The target was the prolyl 4-hydroxylase alpha subunit Fe(2+) 2OG dioxygenase domain-containing protein.

Target sequence: MIYVTDNFLPEQDFKKLQDYCYSNDFKIHDTGEKEFLVLPTPKELLPQLKQQGLEISLSFIRKAHKDFDTDLRIHCDSIINGKQTVMASVLYINKAEGVTQNGTRFYNHKIYGPKLEADDPKIFDDLISNHSEIKENWEPTDKVYSKPNRLLVYDALKFHSKWPQVIEEGERMVLVTFYTDK

Starting minibinder: MKKLSVEEWIERIEEVVGELSEENIEKIEKALKELQESDDNLGRMVSFTKNGRSVLLFIYPDGFFQIAILQ

Computed backbone of the complex, before any changes:
């Protein structure tokens, strides 16, 4: 499932979110393999980010540019705190001006299809180890363009990446939220 | 009004992720000090490793936190 809501936050709240992101330094989160630029999600936004029947497992703000968050991997969202992520959302933050066109792209894997059908550790390991950066295994499908205050919500097991995978000009700021069953 | 002690913060976090090393407790304590000394009502991020896994923690002035053990 992929769906998009424009003008998601009330304009006053969205402007406040933009001001927060543009006026604060993002902090480096280092996984040992990759470095990400992160800001905490403002707590007052969490009620507005809820999805009916689901629980938020994690929410934070992520920045990408050519020198950081250069992850080229096509992936699906996985286990957080021992629970499988069921849905995820992306709220696009950037102002319209001076931002290279970007968004989120979805893919079919030529063997495994449009999403991971089972949480099989062997299939997951195979995808991460052997397929994630091999272009010949993937067919691009849906693409969602960035737009200020646009919320993208999708099935967390669908294969996806940021688009473009490398941000050559400017910066891409998104508020990401991950959801689990109760 | 209500202020959680450092010990109360650590206890609540450990209920989710299990026992923390002294090194990781020190990282959290540093962030708690910054949080308690600030008037901006903003969260703070703490990043560390536990049992070979990356952990991302966000702490907030009112005692709320988010914590994720990541793959």
């Amino acid at each position: 499932m992929i769906y998009v809501t424009d003008n998601f936050l009330p304009e006053q709240d969205f402007k406040k979110l933009q001001d927060y992101c543009y006026s604060n330094d993002f902090k480096i989160h280092d996984t040992g393999e990759k470095e990400f630029l992160v800001l905490p999600t403002p707590k007052e936004l969490l009620p507005q980010l809820k999805q009916q029947g689901l629980e938020i497992s994690l929410s934070f703000i992520r920045k990408a540019h050519k020198d950081f968050d250069t992850d080229l991997r096509i992936h699906c969202d996985s286990i957080i705190n021992g629970k499988q992520t069921v849905m995820a959302s992306v709220l696009y933050i950037n102002k319209a001006e001076g931002v290279t066109q970007n968004g989120t792209r979805f893919y079919n894997h030529k063997i495994y299809g449009p999403k991971l059908e089972a949480d099989d550790p062997k299939i997951f390991d195979d995808l991460i180890s052997n397929h994630s950066e091999i272009k010949e295994n993937w067919e691009p499908t849906d693409k969602v363009y960035s737009k200020p205050n646009r919320l993208l919500v999708y099935d967390a097991l669908k294969f996806h990446s940021k688009w473009p995978q490398v941000i050559e000009e400017g910066e891409r700021m998104v508020l990401v939220t991950f959801y689990t069953d109760k | 009004m209500k202020k959680l002690s450092v010990e109360e913060w650590i206890e609540r976090i450990e209920e989710v992720v299990g026992e923390l090393s002294e090194e990781n407790i020190e990282k959290i304590e540093k962030a708690l000090k910054e949080l308690q000394e600030s008037d901006d009502n903003l969260g703070r991020m703490v990043s560390f490793t536990k049992n070979g896994r990356s952990v991302l923690l966000f702490i907030y002035p009112d005692g709320f936190f988010q914590i994720a053990i990541l793959q």

All structures and binding outcomes here were predicted by computation, and none has been measured.

The first step swapped Gln66Leu in the binder's third strand, giving a stronger predicted hit than the starting template. Gln66 had rested against target Ser59 and hydrogen-bonded to its backbone. Leucine gave up that bond and only grazed target Leu46, Ile56 and Ser59, while binder Gln71 gained a backbone hydrogen bond with target Ile79. A nonpolar side chain may have suited these partly hydrophobic surroundings better. Leu66 was carried forward.

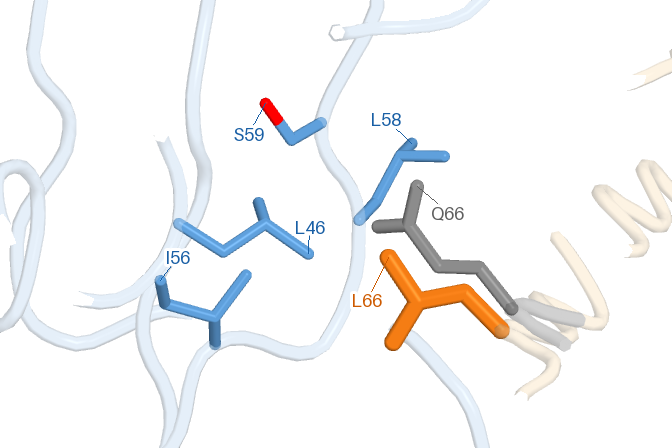
Gln66Leu near target Leu46, Ile56, Leu58 and Ser59, with the old side chain gray, the new one orange and target residues blue. Here and below, any dashes link polar atoms that lie close in one sampled model; the description keeps to bonds found in a majority of the models.

Next came Leu42Val, in a binder loop. In simulations of the complex, it was predicted to bind less favorably than the template. Valine still lay against target Tyr20, as leucine had, but the shorter side chain probably covered the ring less well. Binder Leu56 also moved from target His29 to Thr31, and binder Phe58 lost target Val38. Leu42 stayed.

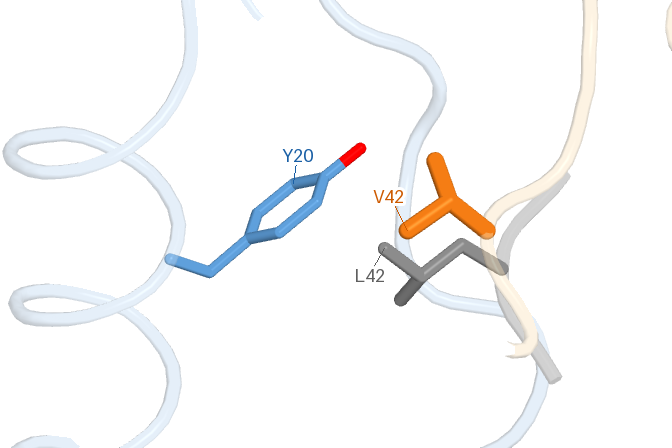
Leu42Val beside target Tyr20.

For the variant combining Arg44Met in the first strand with Ile67Arg in the third, predicted affinity declined. Binder position 44 remained at the fringe, near target Pro40. Arg67 kept the backbone hydrogen bond to target Asn81 and added packing there, but binder Leu56 lost target His29 and binder Phe58 lost target Val38. The cost could not be assigned to either swap, and both were dropped.

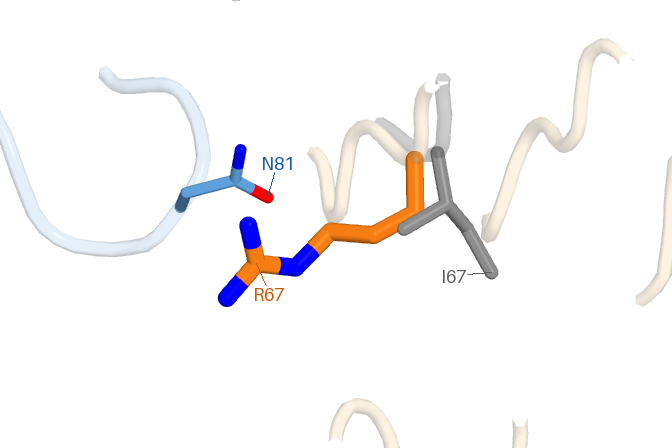
Ile67Arg beside target Asn81.

The binder with Leu42Tyr and the first-strand swap Val46Ala was a stronger predicted hit than the template. Tyr42 took over the contact with target Tyr20, plausibly offering it a broader, aromatic surface. Binder position 46 had no lasting target contact before or after, and binder Met45 slipped off target His29. The tyrosine was the more obvious explanation, but an indirect effect of the alanine remained possible. Both swaps entered the template.

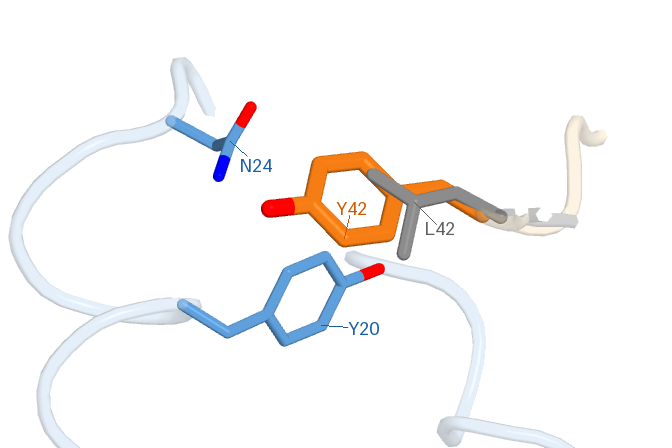
Leu42Tyr near target Tyr20 and Asn24.

In simulations, the variant with Met45Ile and Ser54Pro, in the first and second strands, was predicted to bind more favorably than the template. Met45 had been resting on target Val38, whereas Ile45 spread across His29, Val38, Leu39 and Pro40, a largely nonpolar patch suited to a branched, strand-favoring residue. Ser54 had only brushed target Thr31, while the proline ring settled against Thr31 and Gly32. Binder Leu56 and Leu70 also gained Thr31, although Leu56 left target His29 and binder Phe58 left target Val38. The pair was kept, with the credit undivided.

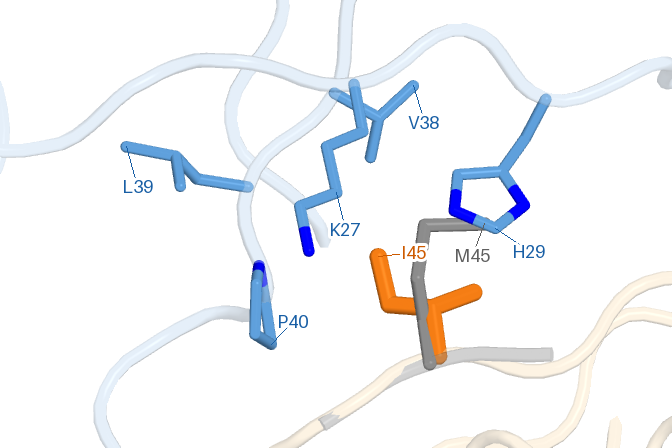
Met45Ile among target Lys27, His29, Val38, Leu39 and Pro40.

With Leu56Val and Ala68Ile, in the second and third strands, predicted affinity fell sharply. Leu56 had lain against target Thr31 and Ala68 against target Leu58, but the variant could not be placed reliably, so its contacts were unknown. Isoleucine may have crowded a space that fitted alanine, or valine may have lacked reach. The template was unchanged.

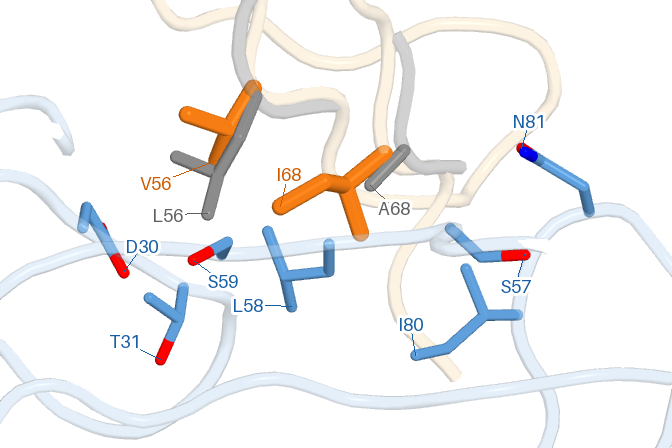
Ala68Ile and Leu56Val laid onto the template's pose, near target Thr31, Leu58, Ser59, Ile80 and Asn81.

The binder with Glu37Ala in the second helix and Phe58Ile in the second strand was a predicted hit comparable to the template. Neither residue at binder position 37 engaged the target consistently. Phe58 had covered target Pro40, Leu58 and Phe60, and isoleucine retained only Pro40. Binder Leu56 picked up target Phe60, perhaps compensating. Neither swap was adopted.

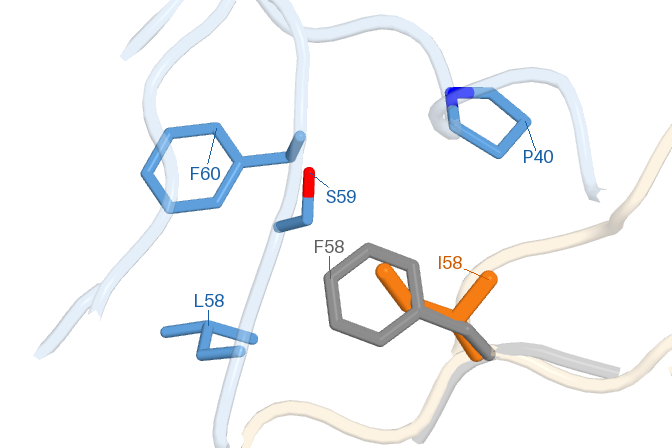
Phe58Ile near target Pro40, Leu58, Ser59 and Phe60.

The next step made Val55Tyr in the second strand, and the variant was computed to bind far less favorably than the template. Neither side chain made a persistent target contact, so the interface offered no explanation. Because side chains alternate along a strand, and binder positions 54 and 56 faced the target, this one probably pointed into the binder, where a bulky ring could have disturbed the fold. Val55 stayed.

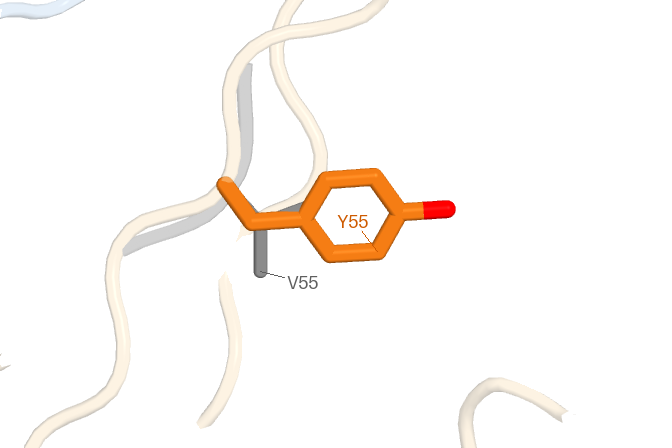
Val55Tyr, with no target residue close enough to be drawn.

For Glu34Trp, in the second helix, predicted affinity declined. Glu34 had formed a salt bridge with target Lys27, and the uncharged tryptophan found no stable partner. Binder Ser47 traded its hydrogen bond to target His29 for one to the Asp30 backbone, and binder Thr49 paired with the backbone of target Thr31, while binder Pro54 and Leu56 lost packing. The new bonds apparently did not repay these losses, and Glu34 was retained.

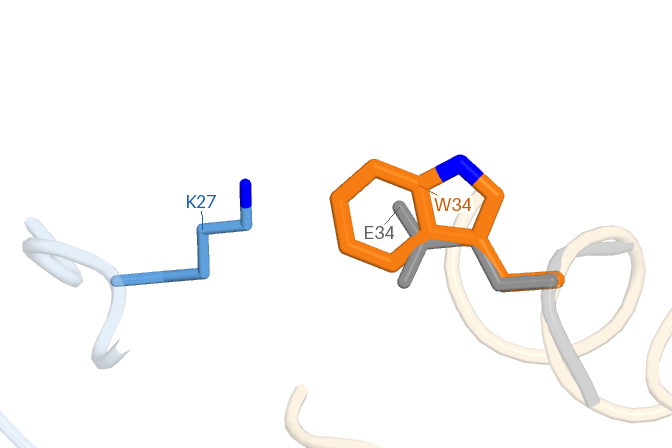
Glu34Trp beside target Lys27.

The binder with Arg44Tyr and Ile45Arg was a much weaker predicted hit than the template. Tyr44 only skimmed target Pro40, like the arginine before it. Arg45 hydrogen-bonded to the backbone of target Ile28, but kept only Val38 from the patch that isoleucine had covered. Binder Pro54 and Leu70 also came off target Gly32 and Thr31, respectively. A positive charge on a nonpolar patch near target Lys27 was a plausible liability, though not tested alone. Both swaps were discarded.

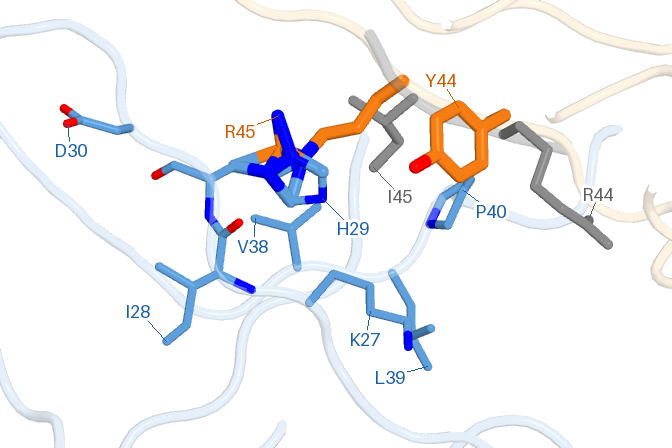
Ile45Arg and Arg44Tyr near target Lys27, Ile28, His29, Val38 and Pro40.

In simulations, the variant with Ser47His in the first strand and Leu70Tyr in the third was predicted to bind far less favorably than the template. His47 still touched target His29 but lacked the serine's hydrogen bond. Tyr70 lay on target Leu58 instead of Thr31 and Ile80. Binder Pro54 and Leu56 lost their hold around target Thr31 and Gly32, and the backbone bond between binder Gln71 and target Ile79 disappeared. One or both larger rings may have pried this region apart. Neither was kept.

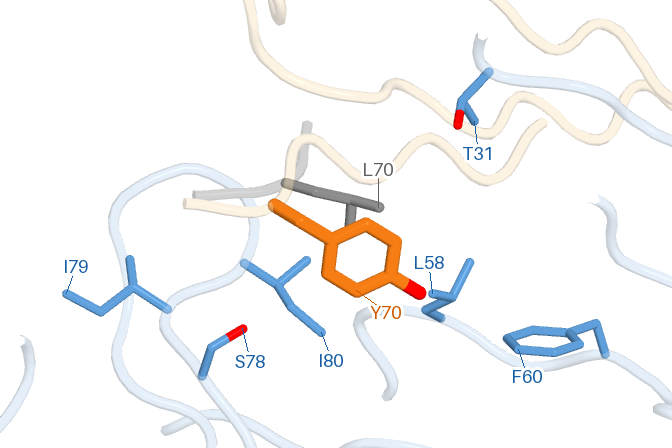
Leu70Tyr near target Thr31, Leu58, Phe60, Ile79 and Ile80.

For Ile45Glu paired with the third-strand swap Phe64Met, predicted affinity dropped. Met64 preserved the phenylalanine's contacts with target Lys43 and Leu46. Glu45 made only glancing contact with target Lys27, His29 and Pro40, and formed no salt bridge to offset the lost nonpolar packing. Binder Leu56 shifted to target His29 and Phe60 as the packing on Thr31 and Gly32 fell away. The contacts pointed toward the glutamate without clearing the methionine. The template stood.

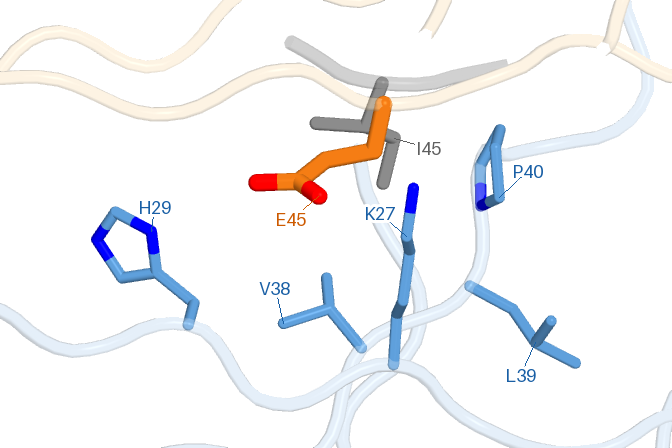
Ile45Glu near target Lys27, His29, Val38, Leu39 and Pro40.

The binder with Phe58Ile alone was predicted to be about as good a hit as the template. Isoleucine sat only loosely against target Pro40, Leu58, Ser59 and Phe60, while binder Leu56 again reached target Phe60 and binder Pro54 lost target Thr31. This suggested that the ring was dispensable when a hydrophobic neighbor could share its work, and that Glu37Ala had mattered little earlier. Phe58 remained.

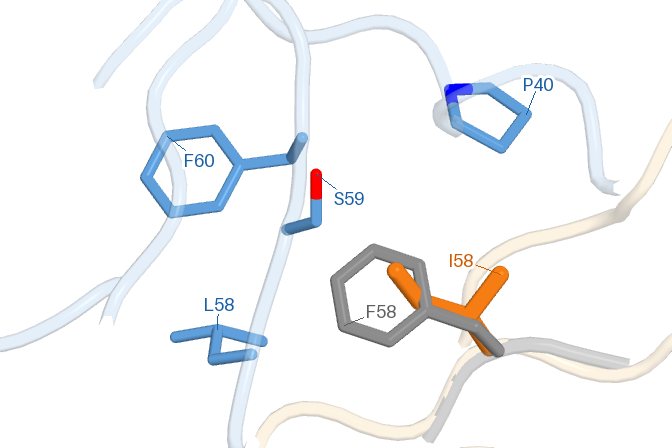
Phe58Ile beside target Pro40, Leu58, Ser59 and Phe60.

From simulations of the complex, the Arg44Glu and Ala68Leu variant was expected to bind much less favorably than the template. Binder position 44 stayed marginal at target Pro40. Leu68 added target Phe60 to the alanine's contact with Leu58, but the binder shifted on the target. Its Leu56 and Leu70 reached target Phe36, and its Ile69 lost the backbone pairing with target Asn81. As with Ala68Ile, extra bulk may have acted as a wedge, although each came with another swap. The pair was set aside.

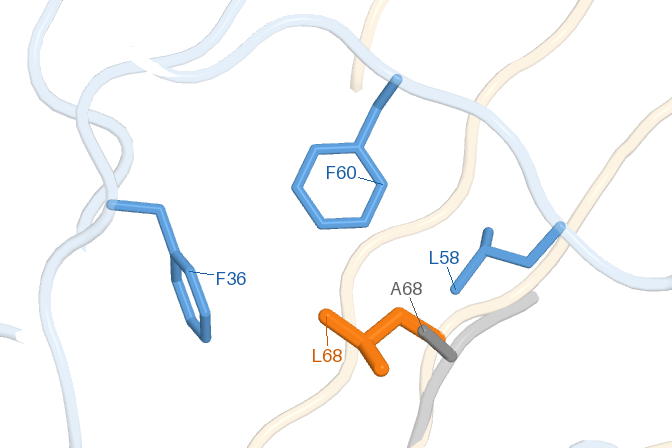
Ala68Leu near target Phe36, Leu58 and Phe60, with the old binder laid onto the new pose.

With Ser47Tyr and Gln71Tyr, the latter at the binder's C terminus, predicted affinity declined steeply. Ser47 had hydrogen-bonded to target His29 and Gln71 to the backbone of target Ile79, but no trustworthy arrangement emerged for the variant. Tyrosine could in principle have kept a backbone bond, so crowding at binder position 47 was a reasonable suspicion, echoing Ser47His. Neither swap went forward.

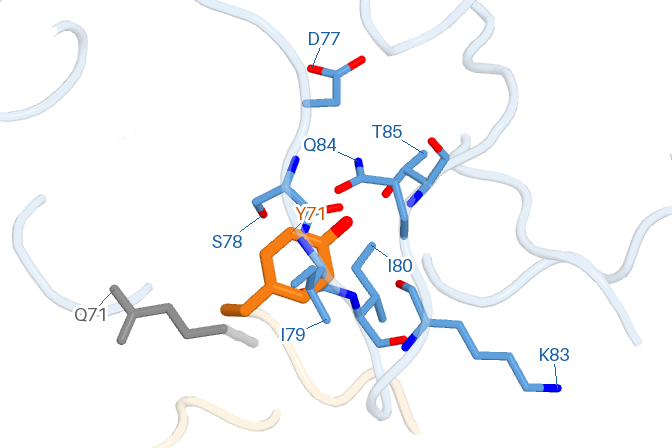
Gln71Tyr laid onto the template's pose, near target Asp77, Ser78, Ile79, Ile80 and Lys83.

The binder with Ile45Asn and Ile67Tyr was a weaker predicted hit than the template. The polar Asn45 held only target Pro40 from the isoleucine's patch, though binder Phe58 took up Val38. Tyr67 kept the backbone bond to target Asn81 and added packing, as arginine had. Binder Pro54 lost target Gly32, and binder Leu56 and Leu70 lost target Thr31. The result fitted a nonpolar preference at position 45 without isolating it, and the template was unchanged.

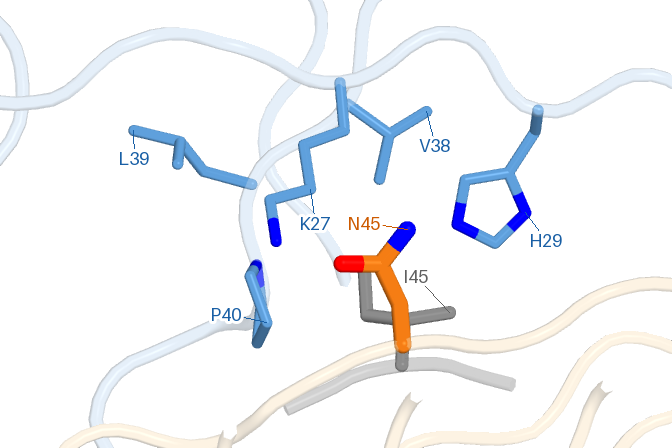
Ile45Asn near target Lys27, His29, Val38, Leu39 and Pro40.

In simulations, the variant with Phe58Met and Tyr60Leu, both in the second strand, was predicted to bind far less favorably than the template. Met58 lay on target Pro40 and Thr41, leaving Leu58 and Phe60. Leu60 still met target Lys43 but had no hydroxyl to bond with the backbone of target Thr41. Binder Pro61 gained Lys43 and binder Leu66 gained target Leu46, as binder Asp62 and Phe64 lost their respective packing there. The earlier tolerance of Phe58Ile cast suspicion on losing the tyrosine, though methionine might have behaved differently. Both swaps were dropped.

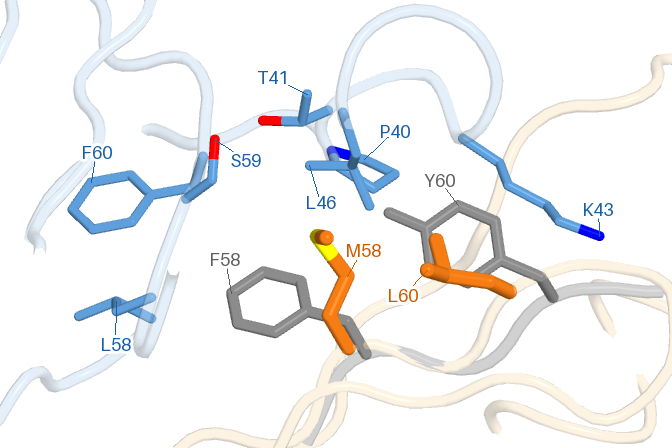
Phe58Met and Tyr60Leu near target Pro40, Thr41, Lys43, Leu46, Leu58 and Phe60.

The best design overall carried Leu42Tyr, Met45Ile, Val46Ala, Ser54Pro and Gln66Leu. It was predicted to bind far better than the starting design, with a confidently modelled interface.

Final minibinder: MKKLSVEEWIERIEEVVGELSEENIEKIEKALKELQESDDNYGRIASFTKNGRPVLLFIYPDGFFLIAILQ

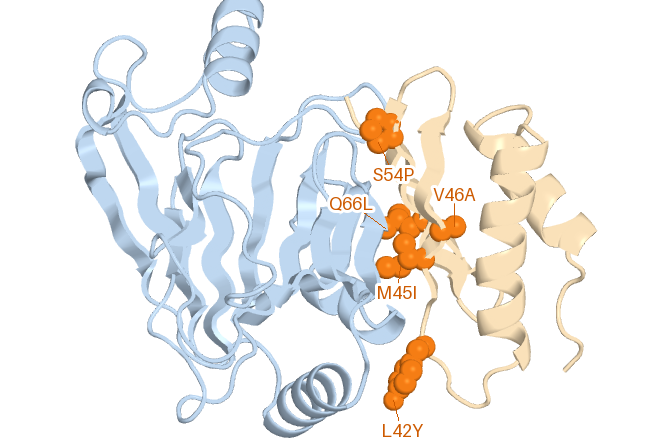
The final complex, with the target pale blue, the binder pale orange and the side chains that differ from the start as orange spheres.

Against this target, the predictions favored a largely hydrophobic sheet face. The preferred binder had Ile45 over target His29, Val38, Leu39 and Pro40, phenylalanine or isoleucine at position 58 near target Pro40, Leu58 and Phe60, and a small Ala68 against target Leu58. Binder Pro54, Leu56 and Leu70 gathered around target Thr31, Phe64 and Leu66 lay near target Leu46, and Tyr42 offered a broad surface to target Tyr20.

The favored polar anchors were binder Glu34 with target Lys27, Asp62 with target Lys43, a small Ser47 bonded to target His29, and Tyr60 bonded to the backbone of target Thr41. The backbone of binder residues 67, 69 and 71 fastened to target Asn81 and Ile79.

The predictions argued against valine at binder position 42, tyrosine at 55 and tryptophan in place of Glu34. More tentatively, because the swaps came in pairs, they disfavored polar or charged residues at 45, extra bulk at 47, 68 or 70, and loss of Tyr60. They gave little reward for new contacts gained at the expense of existing packing and anchors.